Redesigning a nanobody against an Enterobacter asburiae regulator

The surface this nanobody covers is largely helical, with hydrophobic and aromatic side chains lying among charged ones. It belongs to an ANR family transcriptional regulator from Enterobacter asburiae. All structures and outcomes here are computed predictions, untested by experiment.

Target sequence: MTAERRGLGKEAEERYIMMATKAAELERSGEYCSAAKAWRHDALFALHQKNEVWAESRAVLCSYRVPVERGSST

Starting nanobody: QVQLVESGGGLVQAGGSLRLSCAASGSISSLKGVGWYRQAPGKERELVAAIIIATGETYYADSVKGRFTISRDNAKNTVYLQMNSLKPEDTAVYYCAATLRGNYLLYWGQGTQVTVSS

Co-folded model of the target and the binder:
Amino acid sequence: MTAERRGLGKEAEERYIMMATKAAELERSGEYCSAAKAWRHDALFALHQKNEVWAESRAVLCSYRVPVERGSST
Amino acid sequence: QVQLVESGGGLVQAGGSLRLSCAASGSISSLKGVGWYRQAPGKERELVAAIIIATGETYYADSVKGRFTISRDNAKNTVYLQMNSLKPEDTAVYYCAATLRGNYLLYWGQGTQVTVSS
Repeated sequence: MTAERRGLGKEAEERYIMMATKAAELERSGEYCSAAKAWRHDALFALHQKNEVWAESRAVLCSYRVPVERGSST
Repeated sequence: QVQLVESGGGLVQAGGSLRLSCAASGSISSLKGVGWYRQAPGKERELVAAIIIATGETYYADSVKGRFTISRDNAKNTVYLQMNSLKPEDTAVYYCAATLRGNYLLYWGQGTQVTVSS
């Protein structure tokens, strides 16, 4: 696993950063629904737990900022 | 299924403080995050503050920064919203909402009324 991932790891990290950049731009522009989806997608490319947790955290925070129209659920 | 129970609302004079609690019926470790929302009469429900359970990372709306603090207590399975320097504009029904690990749907509490008089 670890040895096989060295070359793929660099490409995966570059993809993670590219997608995180896009997700962050969506978040800054206030497109929170799209940003949440982009952050969830970004987390799938994380090779390191800290990056996965960080991207998932951004996704959760963005989902809370999506405007809410219904008041309650049971 | 996780149920959320809010408490701590009430009537308070401007400049006062209240602490809201959001207790989860299941383990708080099953939650990814908890947010507090509020809805005043005639207004849309708005996000006030949020916290990520695993990391402690927080978010605050500009209107409450410096006055409100969201926190978690893992031992009590509870998330708190400490509200200081309350203003009449803070009057609203406050709701906690949670996101479970393994899905991204928001689950809501029943709401607790906060009324700030001048």

Numbering is sequential along each chain and follows no antibody scheme. At the start, binder residues G33, V34, Y37, L47, A50, T99 and L106 gather around target Y64, drawing on the framework and all three binding loops (CDR1 to CDR3). Each round mutates the working design, the best so far, and is judged against it.

Round 1 combines I52L and T99K. In CDR2, I52 rests against target S57, V60 and L61, while T99 in CDR3 touches and hydrogen bonds to target Y64. Predicted binding is reduced, and both mutations are dropped. The variant cannot be placed reliably on the target, and neither change can be blamed alone.

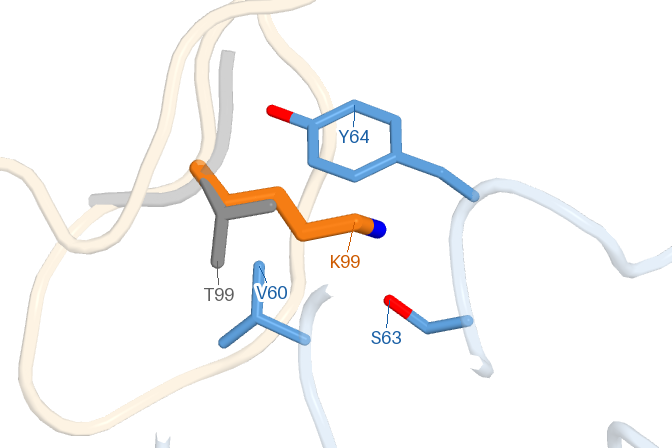
T99K beside target V60, S63 and Y64, with the old side chain gray, the new one orange and target residues blue. In every panel, a dashed line is a polar contact in that particular model; only those that persist from model to model count as bonds in the text.

Round 2 makes L105E at a CDR3 position with no consistent target contact. Predicted affinity rises, and E105 joins the working design. The glutamate finds no steady partner either, so contacts do not explain the gain.

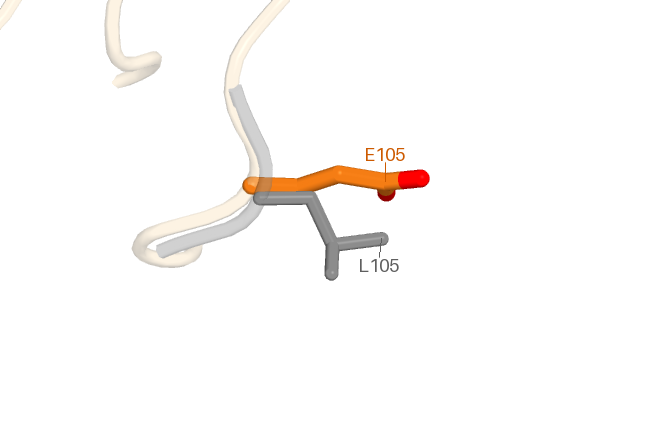
L105E, with no target residue near enough to draw.

Round 3 tries T99K alone, replacing the threonine that hydrogen bonds to target Y64. The modelled interaction gets much weaker, and T99 stays. No dependable pose emerges; in this design, the longer lysine may fit poorly beside the tyrosine.

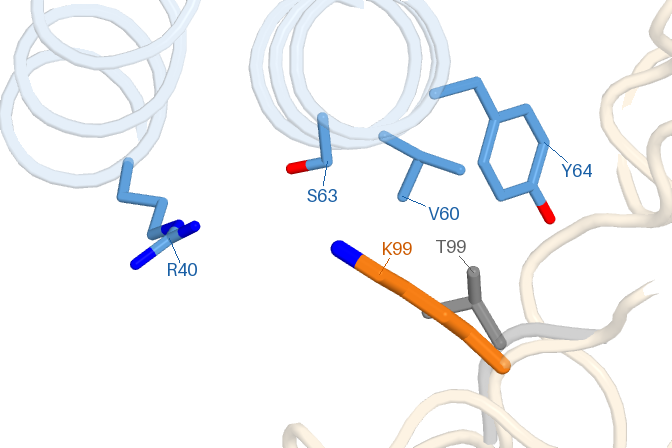
T99K overlaid on the earlier pose, near target R40, V60, S63 and Y64.

Round 4, Y104K, replaces a CDR3 ring lying against target R40, A59 and V60. Predicted affinity falls, so the tyrosine is kept. The new placement is uncertain, but the interface as it stands may depend on that ring's packing.

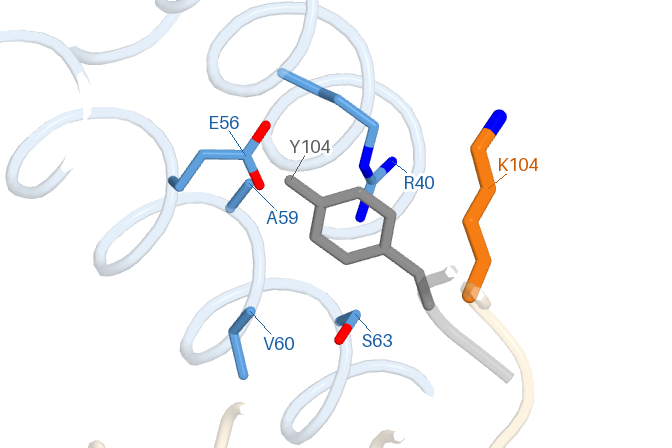
Y104K near target R40, E56, A59, V60 and S63.

Round 5 makes Y59N in CDR2, where the tyrosine leans on and hydrogen bonds to target R65. The predicted effect is negative, and Y59 remains. The model settles on no clear pose. Asparagine plausibly lacks the reach and broad face that a ring offers arginine.

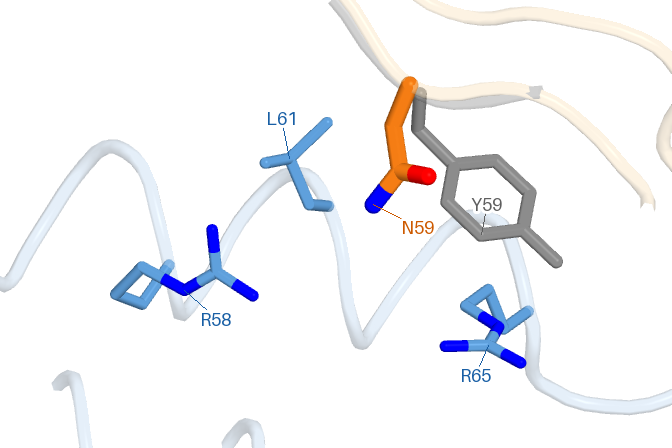
Y59N overlaid on the earlier pose, near target R58, L61 and R65.

Round 6 brings G33S to CDR1, where the glycine backbone hydrogen bonds to target Y64. Predicted affinity decreases, and the mutation is discarded. The resulting geometry is unclear, though even a small side chain may crowd this close approach.

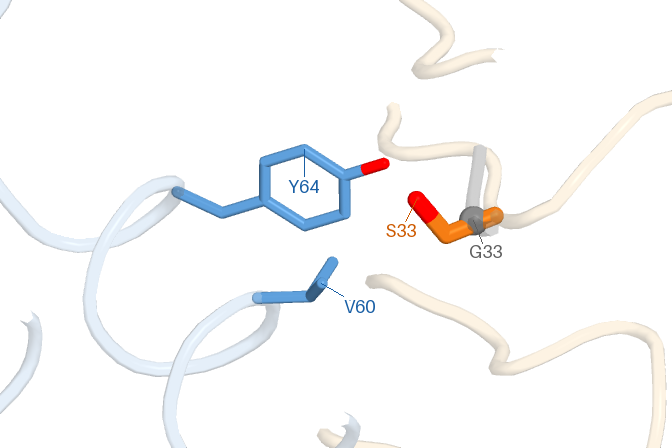
G33S overlaid on the earlier pose, near target V60 and Y64.

Round 7 pairs K32L with L106P. Beforehand, K32 touches target V60 and L106 touches target Y64. Predicted binding is improved, and both are carried forward. L32 now meets target E56 and V60, while P106 has no lasting contact. Elsewhere, binder R101 gains salt bridges to target E52 and E56, and binder W108 leaves target V68. Hydrophobic packing and the new charge pairs may both help, but the mutations' shares cannot be separated.

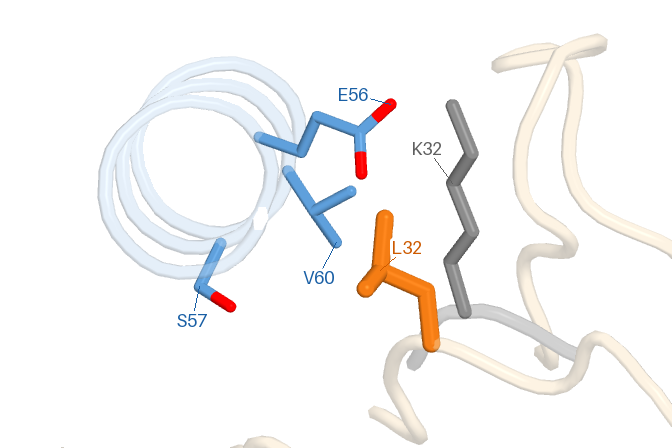
K32L near target E56, S57 and V60.

Round 8 returns to T99K, with the threonine now touching target V60 and Y64 and still hydrogen bonded to the latter. The modelled interaction gets stronger, and K99 is adopted. Lysine keeps the packing and hydrogen bonds to target S63. Binder I52 reaches target Y64, and the G102 backbone bonds to target E56, although binder G33 and Y37 lose their bonds to Y64. Since this same mutation was costly in round 3, the changes at 32 and 106 probably let the loops accommodate it. A mutation's value depends on the sequence around it.

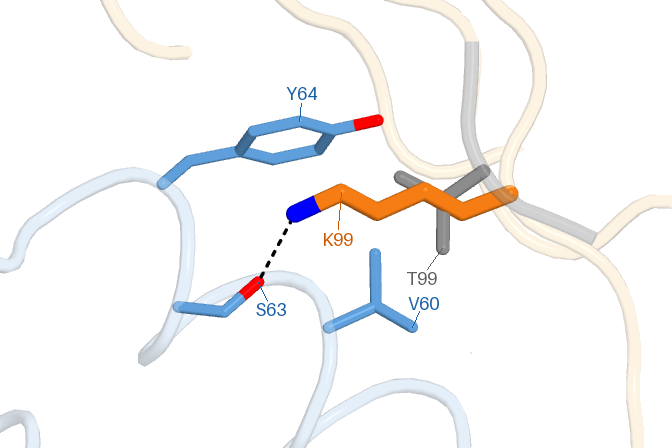
T99K near target V60, S63 and Y64.

Round 9 makes Y104R, where the tyrosine contacts target R40, E56 and V60. Predicted binding is essentially unchanged, and the working design keeps Y104. Arginine holds no steady contact, suggesting that the ring's packing is dispensable in this background.

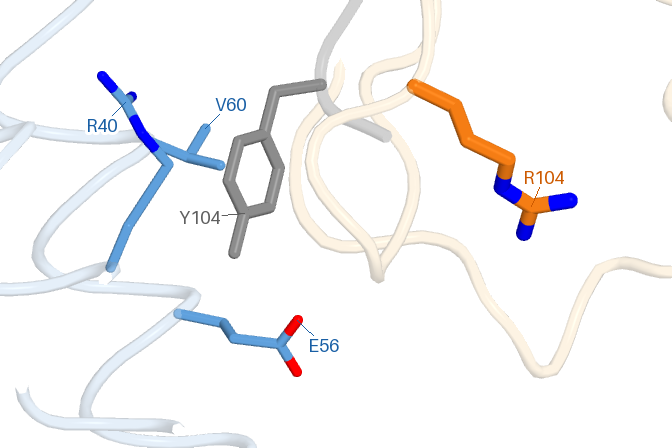
Y104R near target R40, E56 and V60.

Round 10 tries G33W, at a glycine that now only grazes target V60 and Y64. Predicted affinity falls sharply, and glycine stays. No reliable pose is found. Taken with the serine result, this suggests little room for a side chain, or a backbone shape that needs glycine.

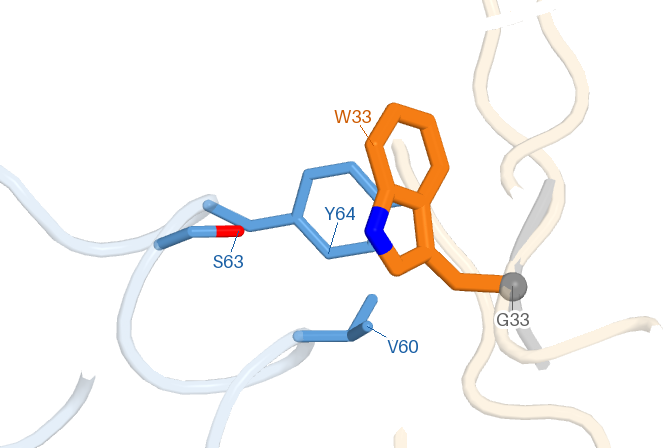
G33W overlaid on the earlier pose, near target V60, S63 and Y64.

Round 11, I52T, changes a residue nestled against target V60, L61 and Y64. The predicted effect is about neutral, and I52 is retained. Threonine touches target S57 and L61 in a shifted pose. The backbones of binder G33 and G35 gain hydrogen bonds to target Y64, while binder R101 loses its bridge to target E52, among other changes. Gains and losses may roughly cancel.

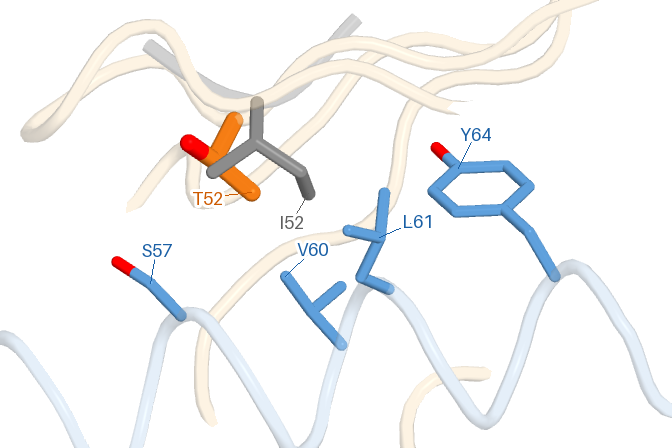
I52T near target S57, V60, L61 and Y64.

Round 12 combines L32K, K99L and R101Y. L32 contacts target E56 and V60, K99 contacts target V60, S63 and Y64, and R101 bridges to target E52 and E56. Predicted binding is greatly reduced, and none is kept. The pose moves: K32 pairs with E56 and L99 still lies against V60 and Y64, but Y101 has no stable partner. Losing the contacts at 101 and the bond to S63 may contribute, though no single cause is isolated.

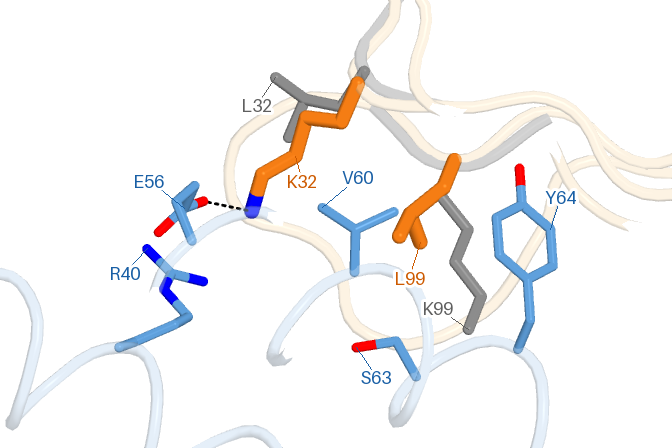
K99L and L32K near target R40, E56, V60, S63 and Y64, with the old binder overlaid on the new pose.

Round 13 makes R101L, G102R and Y104R. Besides its salt bridges, R101 touches target V53; the G102 backbone bonds to target E56; and Y104 rests on target R40, E56 and V60. Predicted affinity increases, and all three enter the working design. L101 lies along target E52, V53 and E56, while R102 keeps the backbone bond and takes over the bridge to E52. Dividing packing and charge pairing between neighbours may suit this acidic stretch. R104 touches target R40 despite their like charges, so it may simply be tolerated.

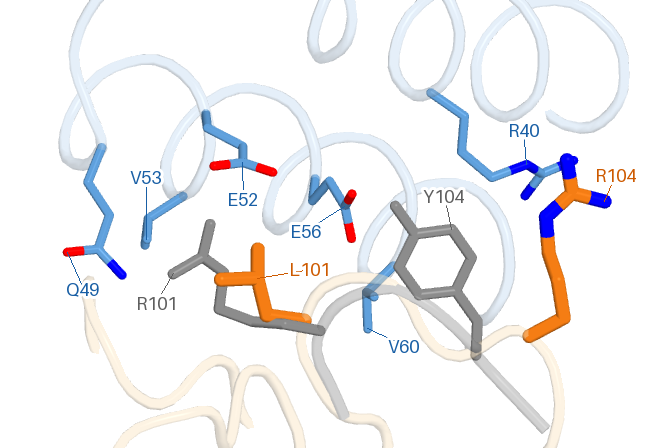
R101L and Y104R near target R40, Q49, E52, V53, E56 and V60.

Round 14 tests G35Y, Y59F and R104Q. G35 only brushes target Y64, Y59 lies against target Y64 and R65, and R104 adjoins target R40. The predicted effect is strongly negative, and the set is dropped. The variant has no trustworthy placement. Crowding by a ring at 35 is plausible, but this round cannot single it out.

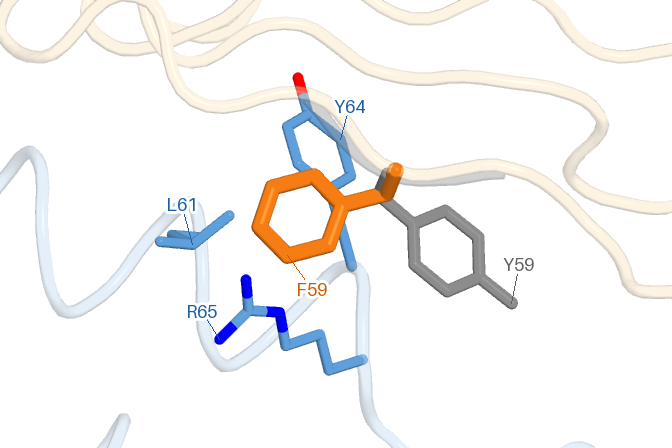
Y59F overlaid on the earlier pose, near target L61, Y64 and R65.

Round 15 pairs L32F with T58M. L32 sits against target E56 and V60, whereas T58 scarcely reaches target R65. The modelled interaction gets far weaker, and neither is kept. With the pose unresolved, phenylalanine may be too bulky, or methionine may disturb CDR2.

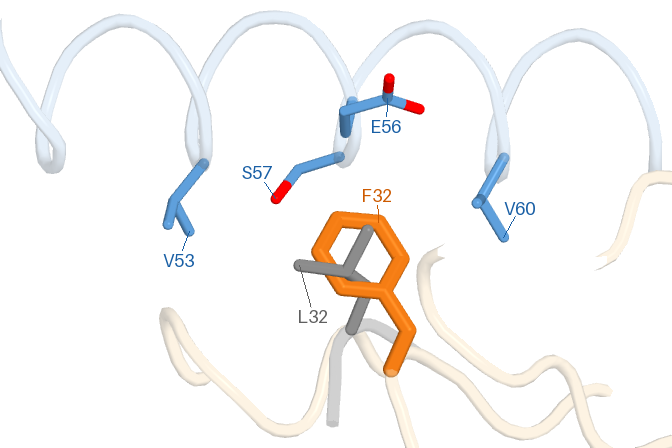
L32F near target V53, E56, S57 and V60.

Round 16 makes Y59F alone, removing the hydroxyl from the ring that meets target Y64 and R65. Predicted affinity holds about level, and Y59 stays. Phenylalanine keeps the same contacts, suggesting that the ring is what matters. This also points to G35Y, R104Q or the combination as the trouble in round 14.

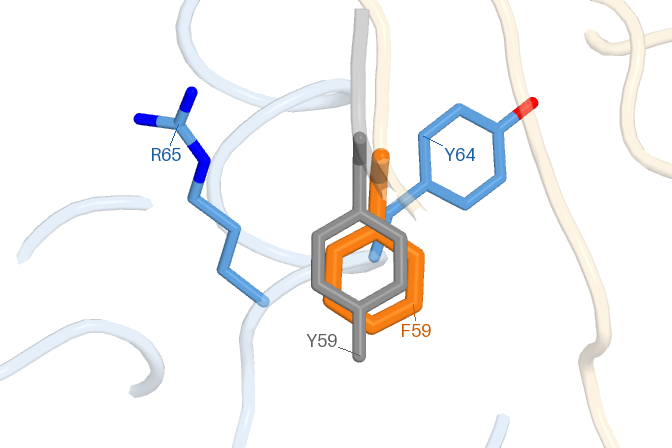
Y59F near target Y64 and R65.

Round 17 tries A50K in CDR2, where alanine sits against target Y64. Predicted affinity decreases steeply, and alanine remains. No convincing pose is obtained; a long, charged chain probably cannot fit where a methyl group meets the ring.

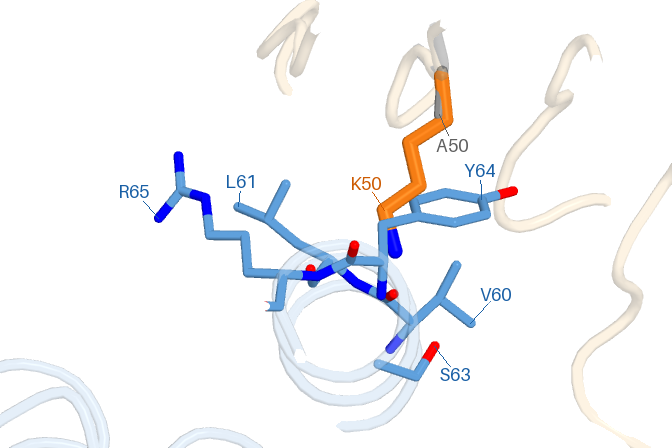
A50K overlaid on the earlier pose, near target V60, L61, S63, Y64 and R65.

The best design overall is the one from round 13, carrying K32L, T99K, R101L, G102R, Y104R, L105E and L106P. Its predicted binding is greatly improved over the start, and its interface is modelled with confidence.

Final nanobody: QVQLVESGGGLVQAGGSLRLSCAASGSISSLLGVGWYRQAPGKERELVAAIIIATGETYYADSVKGRFTISRDNAKNTVYLQMNSLKPEDTAVYYCAAKLLRNREPYWGQGTQVTVSS

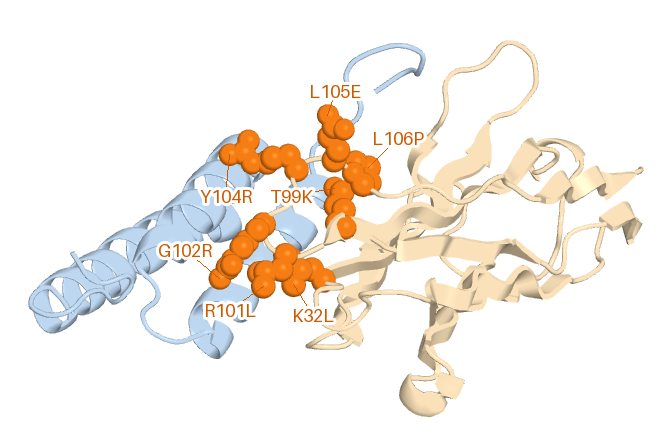
The final complex, with the target pale blue, the binder pale orange and side chains that differ from the start as orange spheres.

The predictions favor a binder that closely surrounds target Y64 and covers nearby V60 and L61. Binder L47, A50, I52 and Y59 enclose the tyrosine, and the V34 backbone hydrogen bonds to it. Position 50 appears to need a small side chain and 59 an aromatic ring, while 52 accepts isoleucine or threonine. Leucine at 32 suits target V60, and lysine at 99 reaches target S63, though it is favored only once L32 and P106 are present.

Around that core, the predictions favor complementary charge: binder E57 pairs with target R58, and binder R102 with target E52, while L101 packs alongside. Position 104 accepts tyrosine or arginine in the later designs, although lysine lowers predicted binding earlier. The clearest things to avoid are replacing the glycine at 33, putting a long charged residue at 50 and losing the ring at 59. Aromatic residues at 32, 35 and 101 also deserve caution, though each appears only alongside other mutations.